# Nanobody side chains at the surface of an N-acetyltransferase

The target was an N-acetyltransferase from the Terrabacteria group.

Target sequence: MEIKRGKGKFYIGESEQDFIAHITFKNGGNNVIIVDHTFVDPSLRGQGIAAKLMKKVVDMAREENLKVVPVCSYAVTAFKRNKDYQDVLLNK

Starting nanobody, numbered sequentially along the chain: QVQLVESGGGMVQPGGSLRLSCAASGFTSGNYSLSWVRRAPGKGPEWVSDIYPLYDVTWYADSVKGRFTISRDNAKNTLYLQMNSLKPEDTALYYCARKDYDEDGDKVHWGQGTQVTVSS

In silico complex, binder last:
Amino acid sequence: MEIKRGKGKFYIGESEQDFIAHITFKNGGNNVIIVDHTFVDPSLRGQGIAAKLMKKVVDMAREENLKVVPVCSYAVTAFKRNKDYQDVLLNK
Amino acid sequence: QVQLVESGGGMVQPGGSLRLSCAASGFTSGNYSLSWVRRAPGKGPEWVSDIYPLYDVTWYADSVKGRFTISRDNAKNTLYLQMNSLKPEDTALYYCARKDYDEDGDKVHWGQGTQVTVSS
């Protein structure tokens, strides 16, 4: 399953509008992105898809010199559990 | 038992300013967002601006960037939207919304809205 990049998202599916999984983010200004939604179709449960999507966001943030605000519940949990993501976490 | 009550709407000429207020009751800490959402005549809802209090980060729709400012007074539990350089296309019913993020699903609380009318 290929993870693709769209406008304000990474997704798996035929298109940005016809997807079975995605993680979305908004532009918060000052090189900040806000991760506000994560969806994985129930048929894909147990395959670590949400984690792969989150890793794409973290990798993008590193590459593009962005800081991340994890808002949706999955993103909050991912940042609590992954110490190696802390370099892109926005300090509060 | 979150309650949201908007105020500050009215009629104004193009180029004018208004400040909307949303009085919130509910004293939960944690991860939530506060939003202004508008519904123009004959149209669906449009998210205008968000504030994420835990991170002190804001977001604006492209249509309002540079003209609108979202802010919050923590002591009064009040959300504001300062609207400057108003245009006729800003005419809408403006709602205050609070979204609480939960592992089992997000919950959104809505106010009743306050009308903003921009016309000559």
């Amino acid at each position: 399953m290929e993870i693709k990049r769209g406008k304000g998202k990474f997704y798996i599916g035929e298109s940005e509008q016809d997807f079975i999984a995605h993680i979305t983010f908004k532009n918060g200004g000052n090189n900040v992105i806000i991760v506000d939604h994560t969806f994985v179709d129930p048929s894909l449960r147990g395959q670590g898809i949400a984690a792969k999507l989150m890793k794409k966001v973290v990798d993008m943030a590193r590459e593009e010199n962005l800081k991340v605000v994890p808002v949706c519940s999955y993103a909050v949990t991912a940042f609590k559990r992954n110490k190696d993501y802390q370099d892109v976490l926005l300090n509060k | 038992q979150v309650q949201l009550v908007e105020s500050g709407g009215g009629m104004v000429q193009p180029g004018g300013s208004l400040r909307l207020s949303c009085a919130a009751s509910g004293f939960t800490s944690g991860n939530y967002s506060l939003s202004w959402v508008r519904r123009a005549p004959g149209k669906g809802p449009e998210w205008v601006s968000d504030i994420y209090p835990l991170y002190d980060v804001t977001w604006y729709a492209d249509s309002v960037k540079g003209r609108f400012t979202i802010s919050r007074d923590n002591a009064k539990n009040t959300l504001y939207l300062q609207m400057n350089s108003l245009k006729p296309e800003d005419t809408a019913l403006y709602y205050c919304a609070r979204k609480d993020y939960d592992e089992d699903g997000d919950k959104v609380h809505w106010g009743q809205g306050t009308q903003v009318t921009v016309s000559s």

All structures and binding effects here were computed, so they are plausible estimates rather than measurements.

## CDR1 and CDR2 around target V71 and K92

The swap N31S, in the nanobody's CDR1, was predicted to bind more tightly than the starting design. Asparagine had grazed target P70, V71 and V76, while the smaller serine brushed only V76. Meanwhile, binder K99 gained hydrogen bonds to the backbone of target D36 and V71, so trimming CDR1 may have let CDR3 settle better. This variant became the working design.

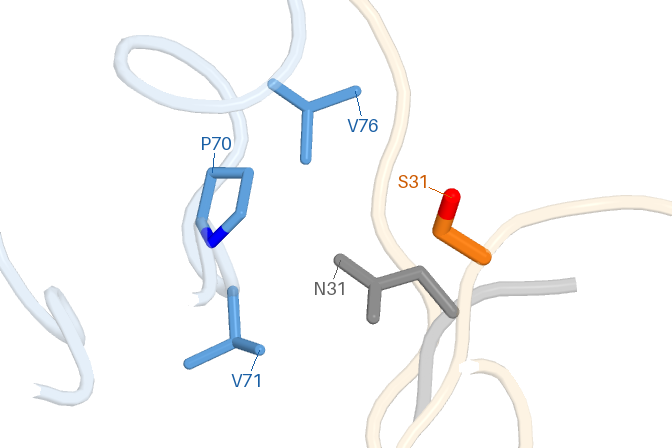
N31S beside target P70, V71 and V76, with the old side chain gray, the new one orange and target residues blue. Only one of the repeated predictions is pictured each time, with dashes for its possible hydrogen bonds; the text goes by what most predictions agree on, which may be fewer bonds.

L54D, in CDR2, gave a variant predicted to bind far more weakly. Leucine and aspartate both made only glancing contact with target K92, but their neighbours changed. Binder Y55 left target V69 and P70 for K92, and binder Y52 lost a hydrogen bond to target K26. That rearrangement may have been the cost, and the swap was set aside.

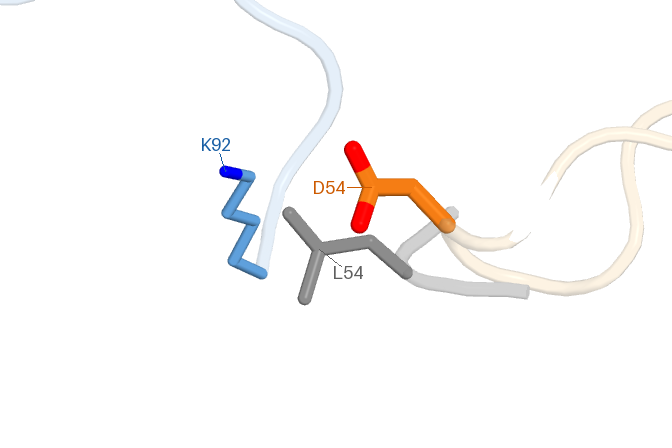
L54D beside target K92.

With Y32L in CDR1, the nanobody was predicted to bind more tightly. Tyrosine had made no consistent contact, whereas leucine lay against target V71 and C72, a nonpolar patch that plausibly suited its compact, branched shape. Binder Y101 gave up that same patch and hydrogen-bonded to target T77. Y32L joined N31S in the working design.

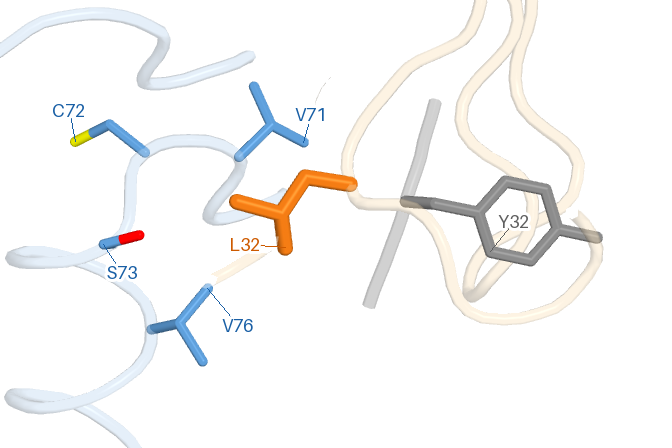
Y32L with target V71, C72, S73 and V76.

## CDR3 at target C72 and S73

The CDR3 variant D106N was predicted to bind more weakly. Aspartate had rested against target C72 and hydrogen-bonded to the backbone and side chain of S73, but asparagine only skimmed these residues. Binder L32 also lost target C72, and binder K99 its bond to target D36. A carboxylate is a stronger acceptor than an amide, which may explain the preference, and D106 stayed.

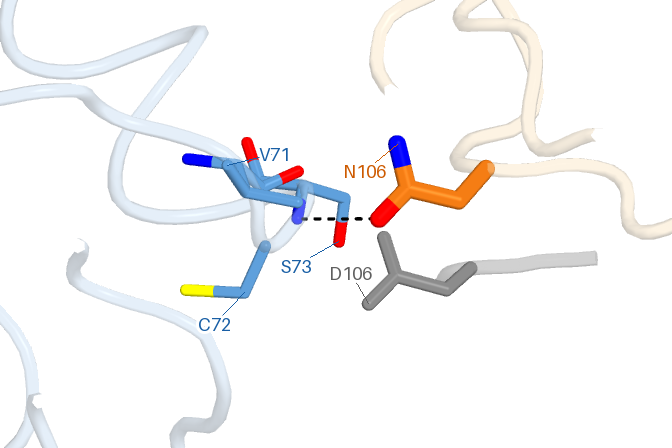
D106N with target V71, C72 and S73.

## CDR2 and the target's C-terminal stretch

L54I left predicted binding about the same. Isoleucine, like its isomer leucine, only brushed target K92. Some contacts slipped elsewhere, including binder L32 with target C72 and binder K99 with target D36, so those losses did not always carry a penalty. The swap was not kept.

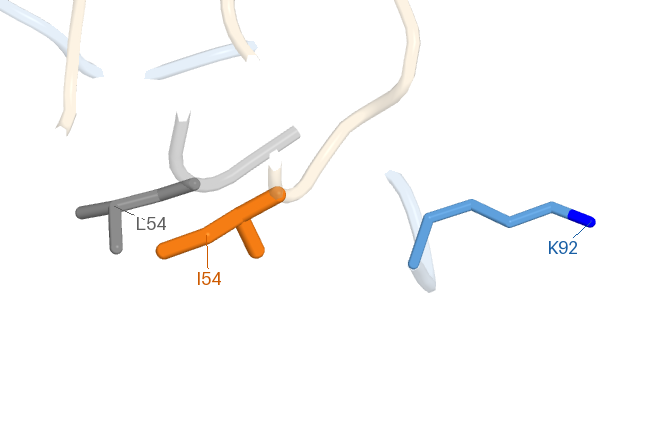
L54I beside target K92.

Next door, Y55M was predicted to bind far more weakly. Tyrosine had bridged target V69 and P70 on a strand and L89 and L90 near the C-terminus. The methionine variant could not be placed reliably on the target, so its contacts were unknown. Presumably a thin, flexible chain was a poor substitute for a broad ring on this hydrophobic surface, and Y55 remained.

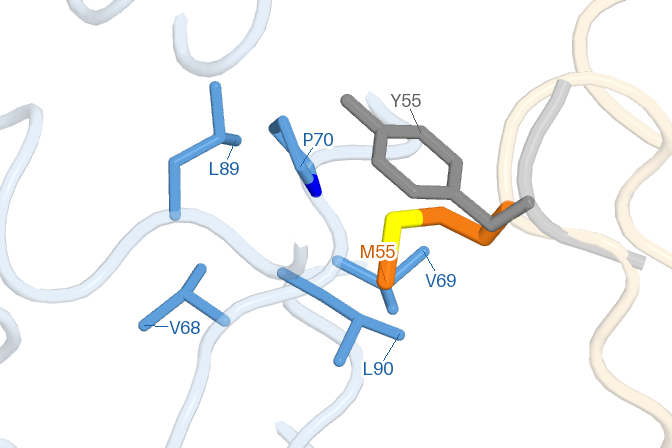
Y55M laid onto the earlier design's pose, with target V68, V69, P70, L89 and L90.

## The rim near target S73 and K92

Making D100S in CDR3 produced a nanobody predicted to bind much more weakly. Aspartate had only grazed target S73, and serine made no lasting contact, so direct interactions explained little. Elsewhere, binder Y101 lost its bond to target T77, and the links from binder L32 to target C72 and binder K99 to target D36 disappeared. D100, which was retained, may have helped shape the loop.

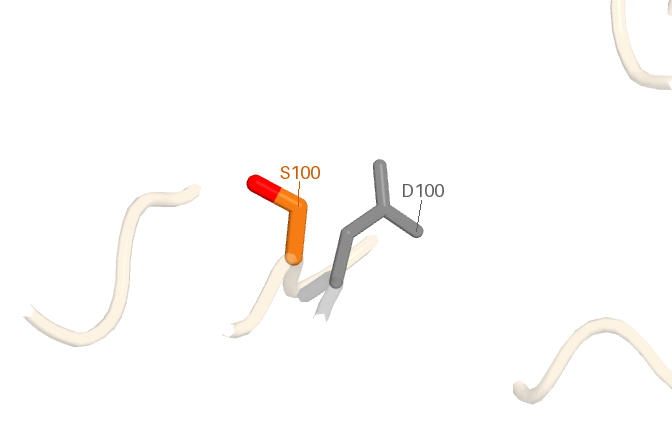
D100S, with no target residue close enough to be drawn.

L54D, now made in the design carrying N31S/Y32L, was predicted to bind more tightly. Contact with target K92 stayed marginal, and nothing else changed detectably. Attraction between aspartate and lysine was plausible, but no salt bridge appeared, and the contacts did not explain the gain. Only Y32L distinguished this variant from the earlier L54D, which suggests that the swap's effect depended on its background. The working design became N31S/Y32L/L54D.

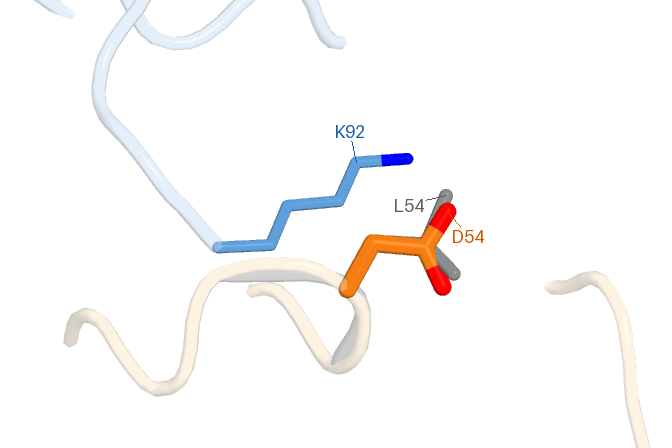
L54D next to target K92.

## CDR3 along target C72 to T77

The D106M variant was predicted to bind more weakly and was dropped. Methionine lay against target C72 and S73 but lacked aspartate's hydrogen bonds. Binder L32 shifted from target C72 to V76, binder W59 lost target I34, and binder K99 lost its bond to target D36. Filling the space was apparently not enough where the target offered polar partners.

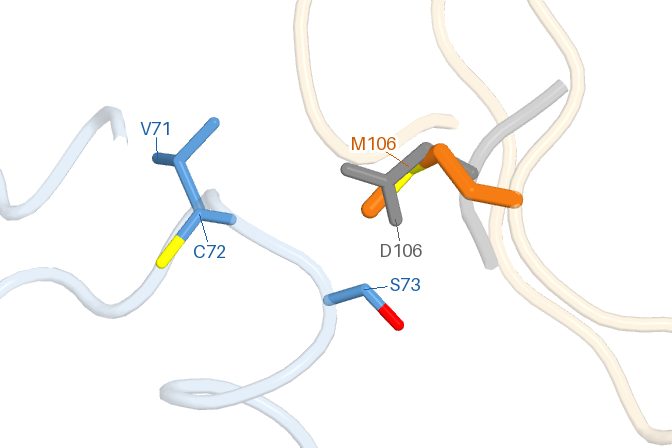
D106M with target V71, C72 and S73, the old binder laid onto the new pose.

Repeated with D54 in place, D106N was again predicted to bind more weakly. This time asparagine kept the contact with target C72 and the bond to the S73 backbone, but missed the serine side chain. Binder L32, W59 and K99 lost the same contacts as with methionine. Aspartate stayed, and its advantage probably lay in accepting hydrogen bonds from backbone and hydroxyl together.

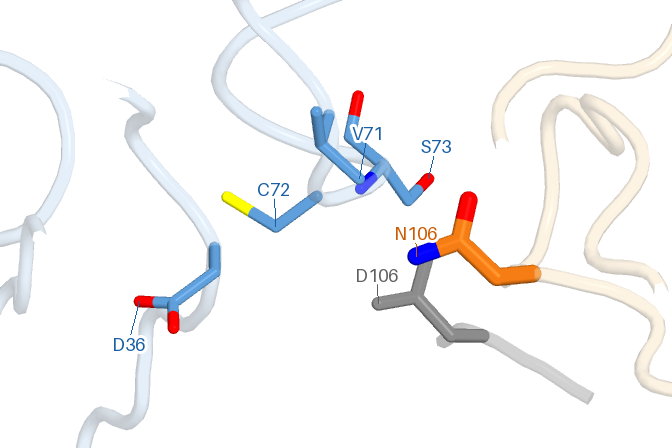
D106N with target D36, V71, C72 and S73.

Y101G yielded a variant predicted to bind more weakly. Tyrosine had leaned on target S73 and V76 and hydrogen-bonded to T77, all in a helix, while glycine made no stable contact. Among other shifts, binder D102 lost its backbone bond to target S73. Both the missing ring and a more flexible loop may have contributed, and Y101 was kept.

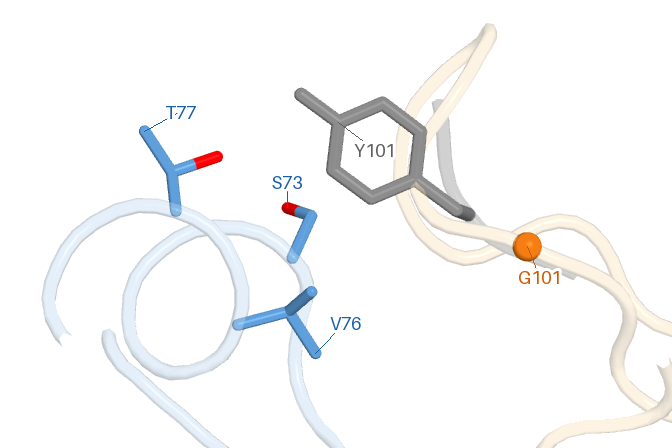
Y101G with target S73, V76 and T77.

## Around target I34 and D36

With V57L in CDR2, the nanobody was predicted to bind about as tightly as before. Valine had lightly touched target I34, V69 and L90, and the longer leucine sat more fully against I34. However, binder Y52 lost target V69 and binder Y55 lost target L89, perhaps cancelling the gain. The working design kept valine.

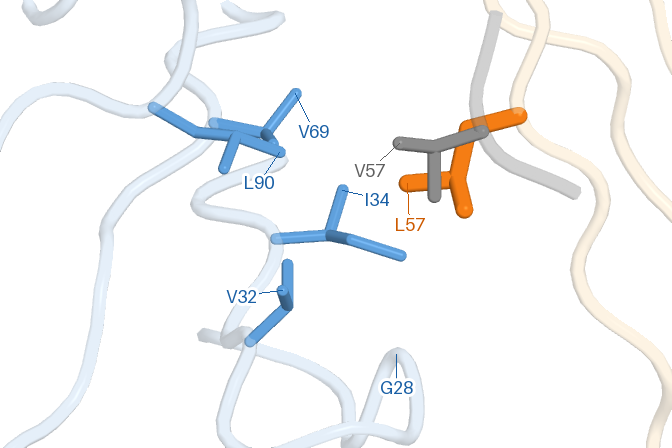
V57L with target G28, V32, I34, V69 and L90.

In CDR3, K99M was predicted to bind far more weakly. Lysine had hydrogen-bonded to the backbone of target D36 and V71, and no trustworthy arrangement of the complex emerged with methionine. Methionine has a similar reach but no ammonium group to donate to backbone carbonyls, so the charged tip was the likely anchor. K99 stayed.

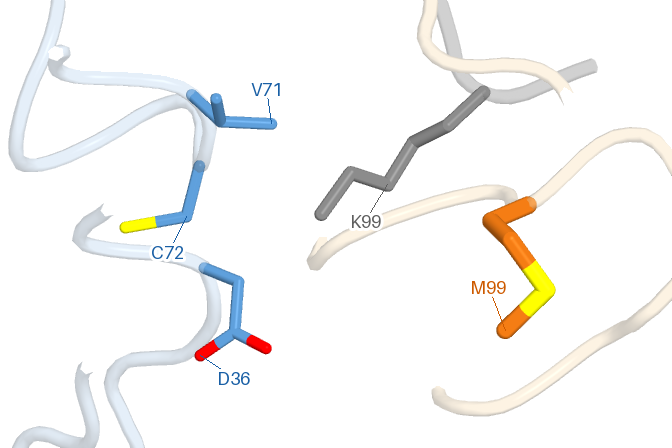
K99M with target D36, V71 and C72.

## Polar contacts at target S73 and K26

D102H made no appreciable difference to predicted binding. This CDR3 residue bonded to target S73 through its own backbone, and histidine did so just as aspartate had. That probably explained why a change in size and charge was tolerated. The swap was not carried forward.

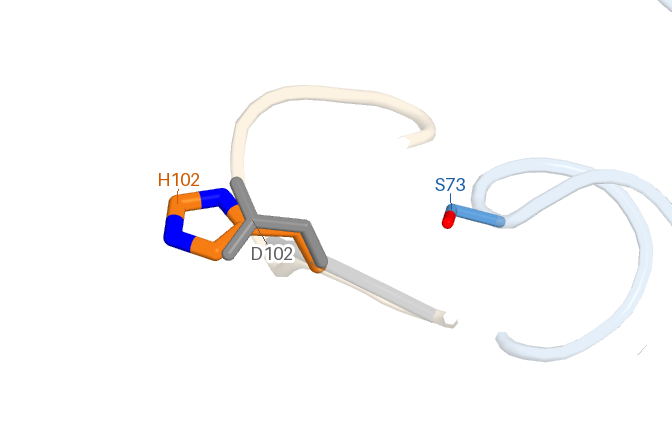
D102H beside target S73.

Predicted binding was also essentially unchanged by D50E in CDR2. Both acids formed a salt bridge with target K26, whose flexible side chain could presumably accommodate the extra methylene. The working design retained aspartate.

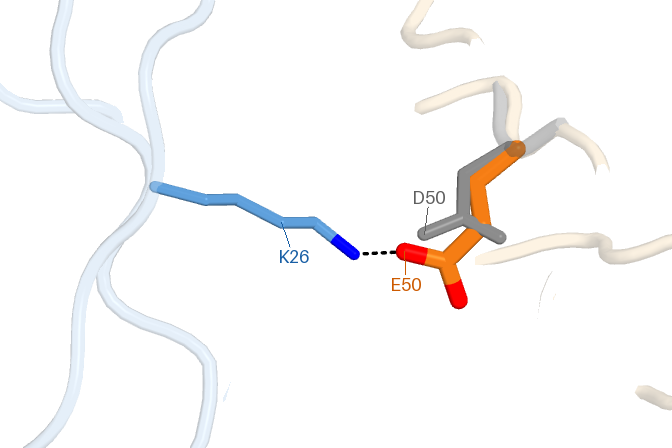
D50E beside target K26.

## CDR2 over target I34, V69 and V71

The Y52M variant was predicted to bind much more weakly and was discarded. Methionine reached target I34, V69 and V71 just as tyrosine had, although binder L32 lost target C72 and binder Y55 lost target L89. These small changes hardly accounted for so large a drop. The rigid, flat ring may have fitted the surface and braced its neighbours better.

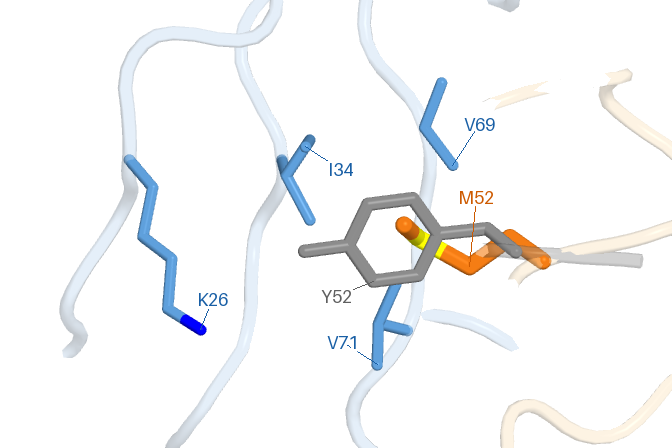
Y52M with target K26, I34, V69 and V71.

At the same position, Y52R was predicted to bind far more weakly too, and its placement was too uncertain to read contacts from. Arginine would have brought a positive charge to tyrosine's nonpolar patch, close to target K26. Taken with methionine, it suggested that this site preferred an aromatic ring to a long, flexible chain. Y52 stayed.

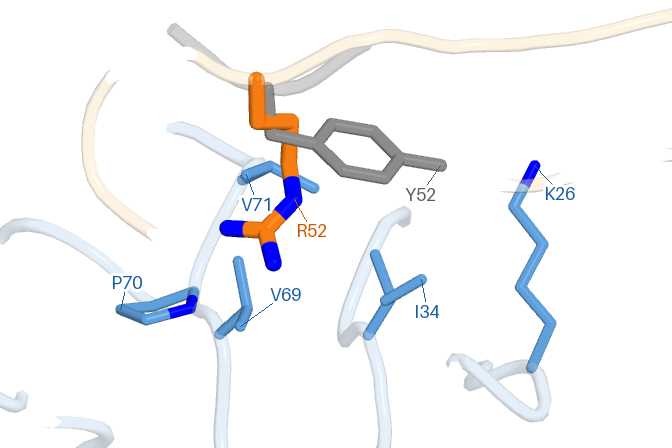
Y52R laid onto the earlier design's pose, with target K26, I34, V69, P70 and V71.

## The whole interface

The best design carried N31S/Y32L/L54D. It was predicted to bind far more tightly than the starting nanobody, and its interface was modelled with confidence.

Final sequence: QVQLVESGGGMVQPGGSLRLSCAASGFTSGSLSLSWVRRAPGKGPEWVSDIYPDYDVTWYADSVKGRFTISRDNAKNTLYLQMNSLKPEDTALYYCARKDYDEDGDKVHWGQGTQVTVSS

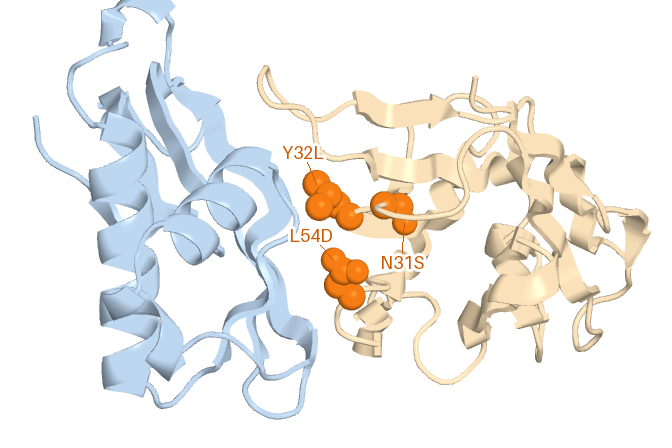
The final complex, with the target pale blue, the binder pale orange and the side chains that differ from the start as orange spheres.

The predictions favored a binder that covered the target's nonpolar surface and supplied precise hydrogen bonds beside it. The covering came from binder Y52 over target I34, V69 and V71, binder Y55 between target V69 and P70 and the C-terminal stretch, and leucine at binder position 32 against target V71 and C72. In CDR3, they favored lysine at 99 for the backbone of target D36 and V71, tyrosine at 101 along the target helix, and aspartate at 106 for target S73. Either acid at binder position 50 paired with target K26.

At the binder's rim, the predictions preferred a small serine at 31 and aspartate at 100, with aspartate at 54 helping only once L32 was present. Positions 57 and 102 tolerated the swaps tried. The changes to avoid, on these predictions, were replacing the interface tyrosines with flexible chains or glycine and removing the charge from K99, D100 or D106, even when the replacement still touched the same target residues.